Biochemist: The target is an anaerobic benzoate catabolism transcriptional regulator, or one domain of it: MSPESRRSNFKKLRKQLNVSQRKVSIDLGVSENHIRNIESGRGNPDIKLLFKMAMYYRKTAEELFPDLVEEAMSQTKLKIG

The starting binder is an antibody Fv, numbered sequentially along each chain: VH: QVQLQESGPGLVKPSETLSLTCTVSGFSLSGAFWHWVRQAPGKGLEWLGVIFGIGFTLYNTPFTSRLTISVDTSKNQFSLKLSSVTAADTAVYYCARERSNGDFHWGQGTLVTVSS VL: EIVLTQSPDFQSVTPKEKVTITCRASQSVPEFLHWYQQKPDQSPKLLIKHATELESGIPSRFSGSGSGTDFTLTINSLEAEDAATYYCQQLFDLPLTFGQGTKLEIK

Predicted starting complex, target first:
């Protein structure tokens, strides 16, 4: 079974801003390990961090985390129907 | 192409719940941040809170006990409920969609007056 | 909470003059600051995004500068239609906050 990560290419986004994972962690006020886990799909941001990442990269939450948006939409439709 | 329109009662009695709905056309709610901001007459802008997708919310600190922001995906609407209102809650209420650069696309605004 | 303090609160201005409005943040907000214009009975209108980027459709007489804690909105050669209240907004951290506003009137 293929890996299920549908997370954005954060390495490309960081290169566009010329920042490291370390720099992102400092700018967003979280641990570098947490940033690493989020980028790889092993962790998820809370809503405050999600908001800050969207602003930091100038992307929508759907662009950064299409997997989380798809999961939330699927769960809502399944529960209703 | 994206349009936001606030709706709800223009007059609310003290101690009751202020309830507003923002109807969104041209865009799905689930992938964006949706905000409420208010402006008391002759005063500045005050951020109330935000909802992401269908469940994640964050409220400005003074409002955490009184404010609820929710979504109705079947109607493509998100809503504000503010309980236990007083005259201090009289304001123009704006809904807004956050765009990718963090700027807002604002609704038209609706005046809500809290009065007996 | 990041407090934004604008200066001046109010200014009466002659057309064609240069106008400068400042916004000072209580903590650094790098370039994450917007400027809005609001005319009576209207919703806020974006002028400048990320401190310096002019929004599409906004006249070039508007410009923004600064980063960190000190920001400036400049109107080079004021026009009568620029009578409005101007707000800065930081988008660096939650809660989002606005400056108290600067009202410009035409003499």
């Amino acid at each position: 079974m293929s890996p299920e990560s549908r997370r954005s290419n954060f390495k490309k986004l960081r290169k566009q801003l010329n920042v490291s994972q370390r720099k992102v962690s400092i700018d967003l006020g979280v641990s570098e390990n947490h940033i690493r886990n989020i980028e790889s799909g092993r962790g998820n941001p809370d809503i405050k961090l999600l908001f800050k990442m969207a602003m930091y990269y100038r992307k929508t939450a759907e662009e950064l985390f299409p997997d989380l948006v798809e999961e939330a939409m699927s769960q809502t439709k399944l529960k209703i129907g | 192409q994206v349009q936001l329109q606030e709706s709800g009662p223009g007059l609310v009695k003290p101690s009751e719940t202020l309830s507003l709905t923002c109807t969104v056309s041209g865009f799905s709610l689930s992938g964006a941040f949706w905000h409420w901001v208010r402006q008391a007459p002759g005063k500045g802008l005050e951020w109330l809170g935000v909802i992401f997708g269908i469940g994640f919310t964050l409220y400005n600190t003074p409002f955490t006990s009184r404010l609820t922001i929710s979504v109705d995906t079947s109607k493509n609407q998100f809503s504000l409920k503010l309980s236990s209102v007083t005259a201090a809650d009289t304001a123009v209420y704006y809904c807004a969609r956050e765009r990718s650069n963090g700027d807002f696309h604002w609704g038209q605004g609706t005046l809500v007056t809290v009065s007996s | 909470e990041i407090v934004l303090t604008q200066s001046p609160d109010f200014q009466s201005v002659t057309p064609k003059e240069k106008v400068t409005i400042t916004c000072r943040a209580s903590q650094s907000v790098p370039e994450f600051l917007h400027w809005y214009q609001q005319k009576p009975d209207q919703s806020p209108k974006l002028l400048i995004k990320h401190a310096t980027e002019l929004e599409s459709g906004i006249p070039s007489r508007f410009s923004g500068s600064g980063s960190g804690t000190d920001f400036t909105l400049t109107i080079n050669s004021l026009e009568a239609e620029d009578a409005a209240t101007y707000y800065c907004q930081q988008l660096f951290d939650l809660p989002l906050t606005f400056g108290q506003g600067t009202k410009l009137e035409i003499k």

Where is the site?

Structural biologist: It is mostly helical, with the target's hydrophobic Ile47, Phe51 and Met55 among charged Lys48, Lys52 and Arg58. All structures and binding outcomes here are computed, with no experimental test.

Biochemist: How would binding shift in the opening round, with heavy-chain Ser30→Asn and light-chain Asp93→Ser?

Structural biologist: It would likely weaken greatly, so the starting design remains the template, our best so far. Ser30 rests against target Met73, while Asp93 forms salt bridges with target Lys48 and Lys52. Losing that charge pairing is a plausible cause, but the variant has no reliable pose to confirm it.

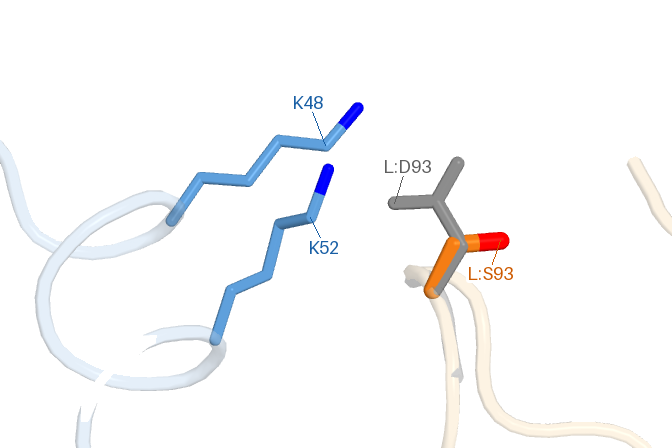
Light-chain Asp93→Ser is overlaid on the template's pose, with the old side chain gray, the new one orange, and target Lys48 and Lys52 blue. Dashes in these pictures mark polar contacts in a single prediction; the text goes by what most predictions agree on, which may be fewer bonds.

Biochemist: Explain what light-chain His50→Trp and Asp93→Tyr do.

Structural biologist: They impair predicted binding. His50 lies against target Arg58, where tryptophan may be too bulky, and tyrosine cannot replace Asp93's charge. The new contacts are uncertain, and either swap could be responsible.

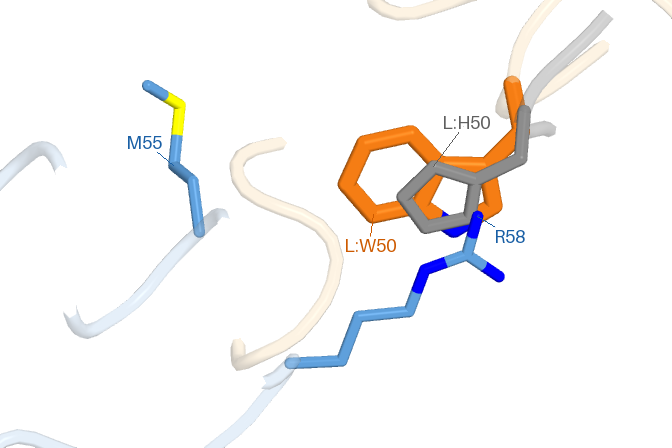
Light-chain His50→Trp appears with target Met55 and Arg58.

Biochemist: Is light-chain Phe32→Glu an upgrade over the template?

Structural biologist: No, it's a large predicted downgrade. Phe32 packs against target Tyr56. Glutamate's placement is unclear, but a charge probably suits this largely nonpolar patch poorly.

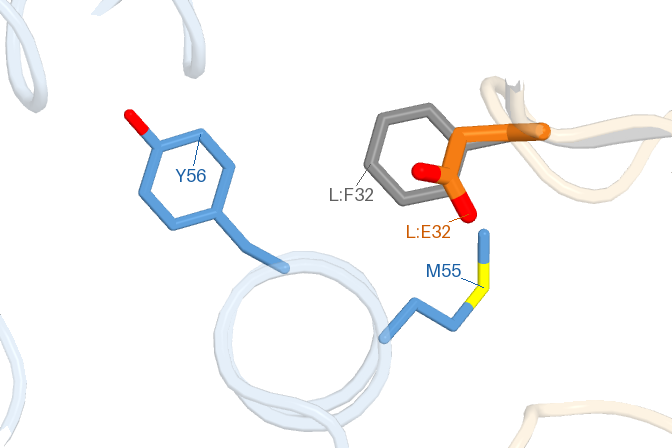
Light-chain Phe32→Glu is overlaid beside target Met55 and Tyr56.

Biochemist: How would binding shift with heavy-chain Thr57→Leu and light-chain His50→Asp?

Structural biologist: It would probably weaken sharply. Thr57 only grazes target Ile47. Aspartate near target Arg58 sounds attractive, but it gives up the histidine ring's packing. Without a dependable pose, the cause stays open.

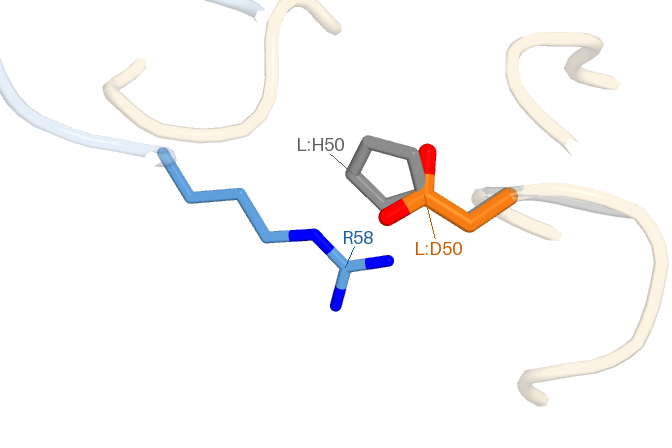
Light-chain His50→Asp is superimposed beside target Arg58.

Biochemist: Explain the effect of heavy-chain Ser30→Leu and Gly31→Pro.

Structural biologist: They are expected to impair binding. Ser30 meets target Met73, and Gly31 skims target Thr60, Ala61 and Glu62. Leucine adds bulk and proline restricts the backbone, so either might disturb the loop's fit, though the new arrangement is unresolved.

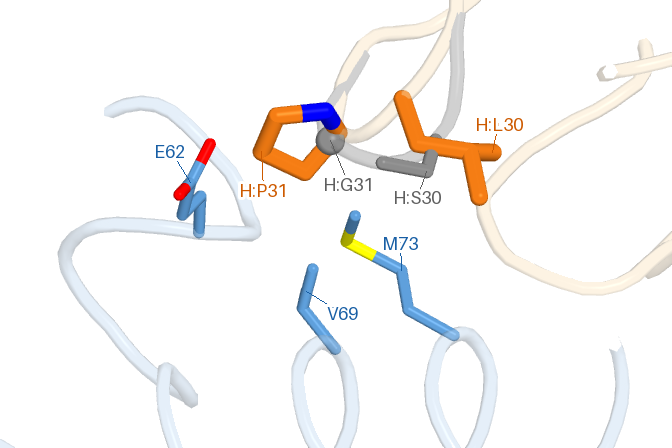
Heavy-chain Gly31→Pro and Ser30→Leu are overlaid near target Glu62, Val69 and Met73.

Biochemist: Are heavy-chain Phe33→Met and Ser100→Trp, with light-chain Asp93→Trp, an upgrade?

Structural biologist: No, they're a steep computed downgrade. Phe33 contacts target Leu50, Phe51 and Ala61, and Ser100 sits against target Lys59. This round removes a packing ring, enlarges a small residue and drops Asp93's charge. The variant cannot be placed reliably, and those effects cannot be separated.

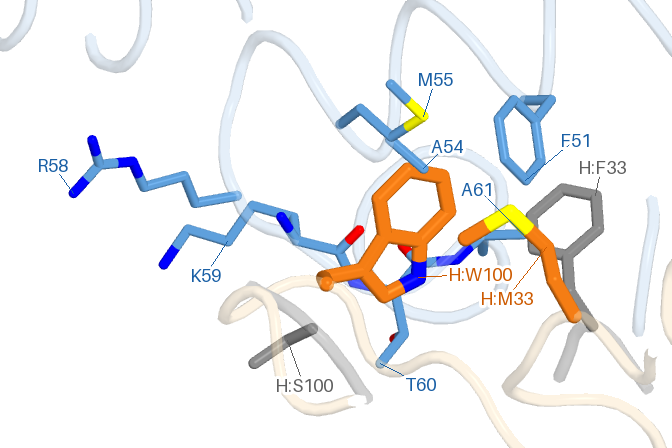
Heavy-chain Ser100→Trp and Phe33→Met are superimposed near target Phe51, Ala54, Lys59 and Ala61.

Biochemist: How would binding respond to heavy-chain Gly31→Arg and Phe52→Met, plus light-chain Phe92→Thr?

Structural biologist: It would likely weaken. Phe52 leans on target Leu50 and Ala61, while Phe92 brushes target Asp27, Lys52 and Met55. Arginine might crowd the space around Gly31, but no trustworthy new contacts explain the loss.

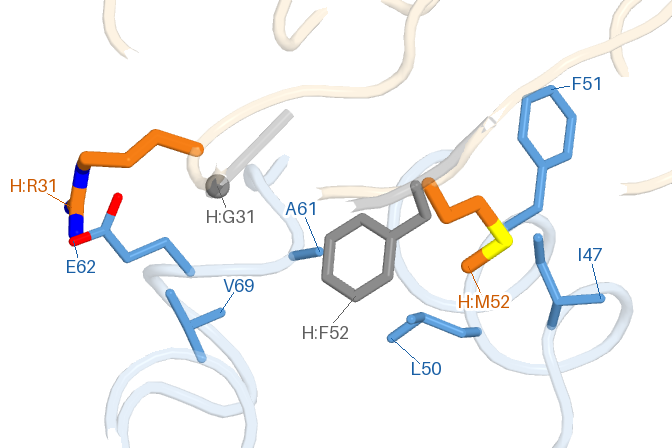
Heavy-chain Phe52→Met and Gly31→Arg are overlaid near target Leu50, Ala61 and Glu62.

Biochemist: Explain what heavy-chain Phe33→Leu and light-chain Leu94→Met do.

Structural biologist: They severely impair modelled binding. Both original residues touch target Phe51, and Leu94 also meets target Lys48. The swaps stay hydrophobic, suggesting that shape matters here, although the variant's pose is uncertain.

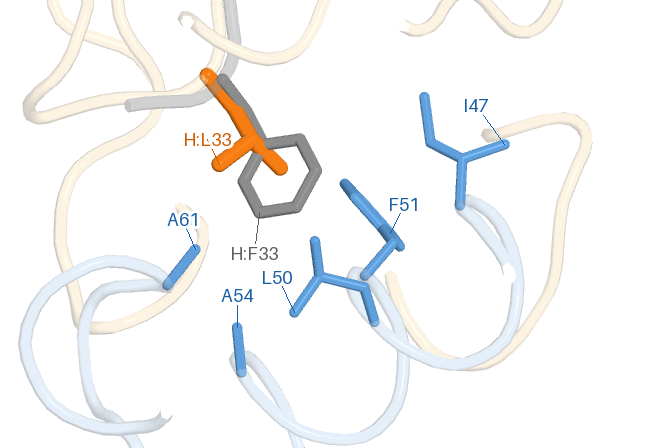
Heavy-chain Phe33→Leu is superimposed near target Leu50, Phe51 and Ala61.

Biochemist: Is heavy-chain Phe33→Glu alone an upgrade?

Structural biologist: No, it's a predicted downgrade. Where glutamate settles is unclear, but trading an aromatic ring for a carboxylate presumably sacrifices nonpolar packing around target Phe51.

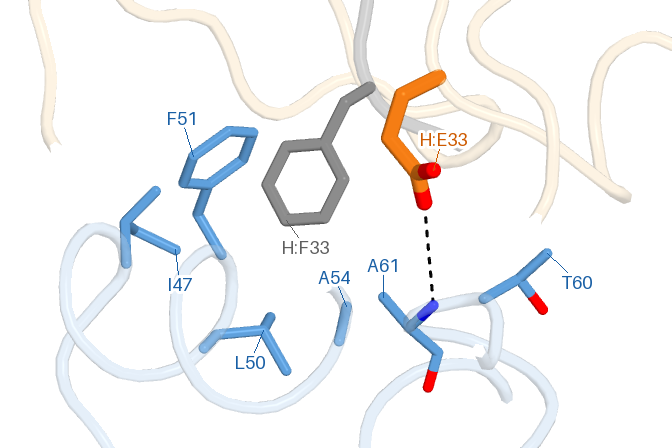
Heavy-chain Phe33→Glu appears with target Leu50, Phe51 and Ala61.

Biochemist: How would binding shift with heavy-chain Ser100→Asn?

Structural biologist: It would probably weaken a great deal. Serine lies against Lys59 in the target's loop, where a longer amide may fit poorly. That is an inference, since asparagine's contacts cannot be assigned.

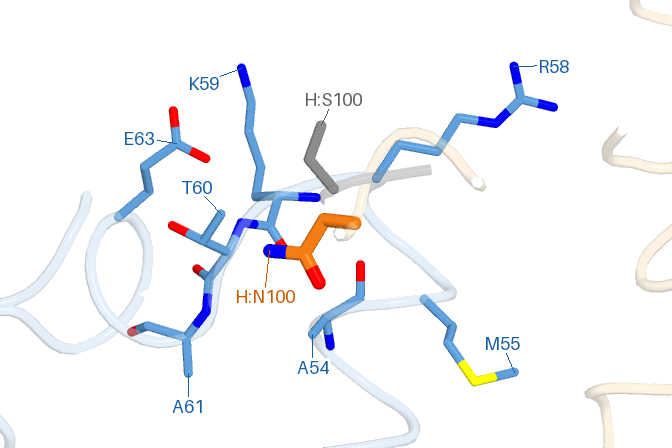
Heavy-chain Ser100→Asn is overlaid near target Ala54, Arg58 and Lys59.

Biochemist: Explain the effect of heavy-chain Phe33→Val and Ile54→Ala with light-chain Leu94→Ile.

Structural biologist: They greatly impair predicted binding, leaving the template unchanged. Valine lacks phenylalanine's reach, alanine shortens a side chain that grazes target Ala72 and Thr76, and isoleucine branches differently from leucine. Poorer packing around target Phe51 is plausible, but there is no firm pose.

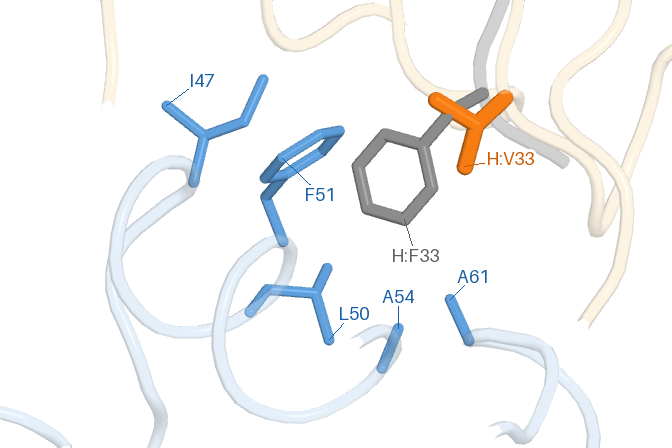
Heavy-chain Phe33→Val is superimposed near target Leu50, Phe51 and Ala61.

Biochemist: Are heavy-chain Phe52→Leu and Phe56→Leu, with light-chain Pro30→Leu, an upgrade?

Structural biologist: Yes, a large predicted upgrade, and all three enter the template. Heavy-chain Leu52 keeps target Ala61 but loses Leu50, and Leu56 now only brushes target Ile47. Light-chain Leu30 reaches target Asp27, whereas proline has no consistent contact. Heavy-chain Ile54 also settles against target Ala72. Smaller side chains may improve seating while Leu30 extends the interface, but no swap earns the credit alone.

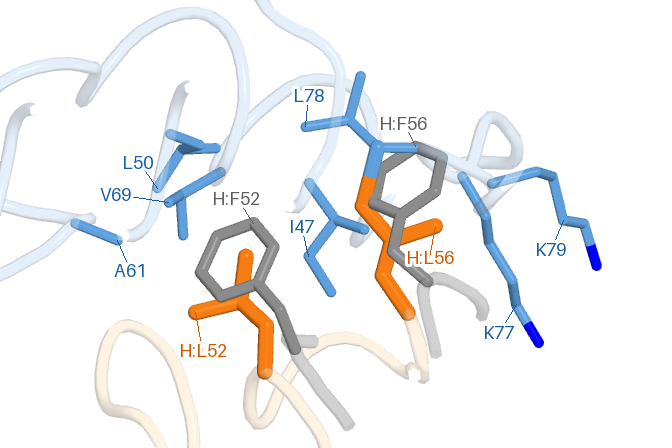
Heavy-chain Phe52→Leu and Phe56→Leu appear with target Ile47, Leu50 and Ala61.

Biochemist: How would binding shift if that template took on light-chain Phe32→Leu?

Structural biologist: It would probably strengthen, and the swap carries forward. Phenylalanine contacts target Met55 and Tyr56, while leucine keeps only Met55. Heavy-chain Phe33 gains target Ile47 and heavy-chain Glu98 gains target Met55, though light-chain Leu94 loses its backbone hydrogen bond to target Lys48. A smaller residue that stays nonpolar, unlike glutamate, may let its neighbours close in.

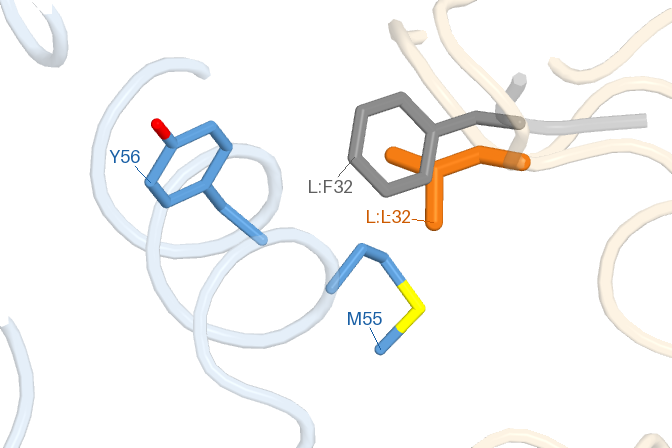
Light-chain Phe32→Leu appears with target Met55 and Tyr56.

Biochemist: Explain what heavy-chain Gly53→Ser and Glu98→Leu do.

Structural biologist: They enhance predicted binding, and both join the template. Leu98 contacts target Phe51 and Met55 as glutamate does, presumably without the cost of burying a charge. Ser53 may contribute too, lightly touching target Glu62 where glycine has no lasting partner. Heavy-chain Phe33 trades target Ile47 for Ala54, which heavy-chain Ser100 now also meets.

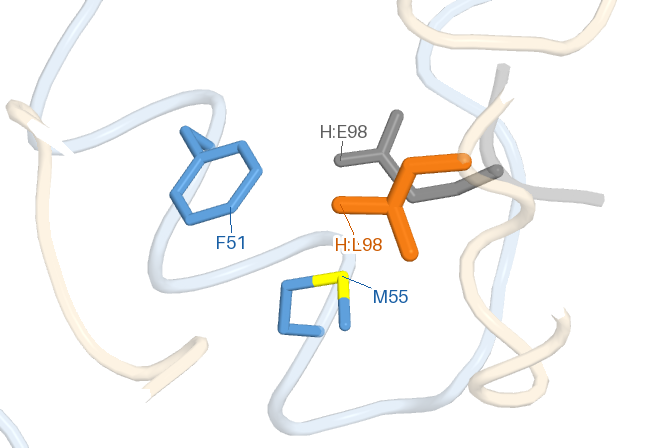
Heavy-chain Glu98→Leu appears with target Phe51 and Met55.

Biochemist: Are heavy-chain Leu58→Thr and Ser100→Thr an upgrade?

Structural biologist: No, they're a predicted sideways move, so the template stays. Thr58 retains target Ile47 but loses Lys48. Thr100 keeps serine's packing and its hydrogen bond to the target's Lys59 backbone, and adds target Met55. Preserving a small hydroxyl side chain may explain that tolerance.

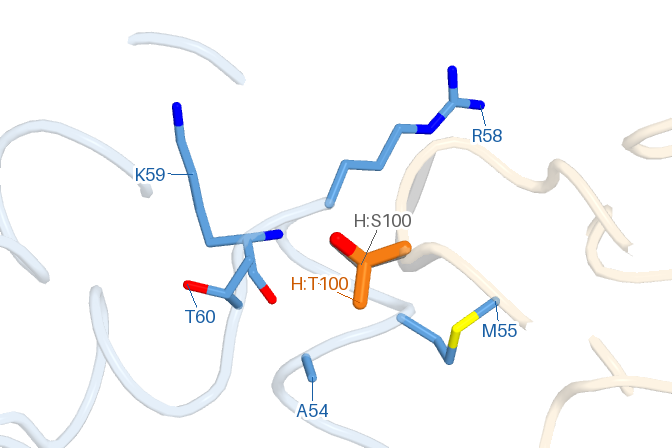
Heavy-chain Ser100→Thr appears with target Ala54, Met55, Arg58 and Lys59.

Biochemist: Which design ranks best overall?

Structural biologist: The one combining heavy-chain Phe52→Leu, Gly53→Ser, Phe56→Leu and Glu98→Leu with light-chain Pro30→Leu and Phe32→Leu. Its interface is confidently modelled, and its predicted binding is far better than the starting design's. Its sequence is: VH: QVQLQESGPGLVKPSETLSLTCTVSGFSLSGAFWHWVRQAPGKGLEWLGVILSIGLTLYNTPFTSRLTISVDTSKNQFSLKLSSVTAADTAVYYCARLRSNGDFHWGQGTLVTVSS VL: EIVLTQSPDFQSVTPKEKVTITCRASQSVLELLHWYQQKPDQSPKLLIKHATELESGIPSRFSGSGSGTDFTLTINSLEAEDAATYYCQQLFDLPLTFGQGTKLEIK

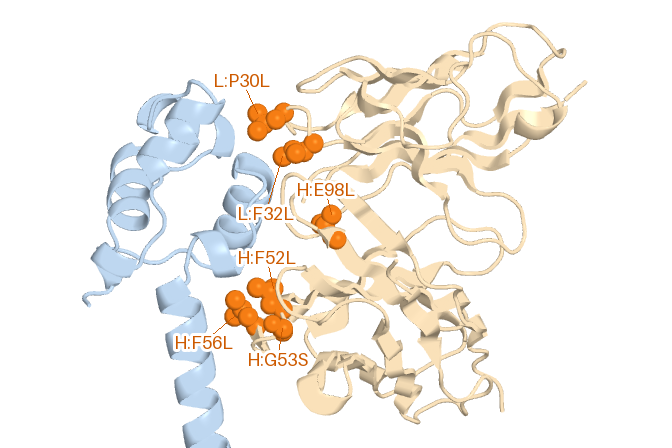
The whole complex shows the target pale blue, the binder pale orange, and side chains that differ from the start as orange spheres.

Biochemist: What does this target want from a binder?

Structural biologist: The predictions favor a hydrophobic centre over target Phe51 and Met55, supplied by heavy-chain Phe33 and Leu98 and light-chain Leu91, Leu94 and Leu96. Around it, acidic residues meet basic ones: light-chain Asp93 pairs with target Lys48 and Lys52, and light-chain Glu31 and Glu53 pair with target Arg58, which light-chain His50 also engages.

They also favor a small hydroxyl side chain at heavy-chain 100, leucine at light-chain 32 and, as a group, leucines at heavy-chain 52 and 56 and light-chain 30. They argue against glutamate at heavy-chain 33 or light-chain 32, and asparagine at heavy-chain 100. Other replacements of heavy-chain Phe33, and swaps at light-chain His50, Asp93 or Leu94, also look unfavorable, though that evidence comes only from combined swaps.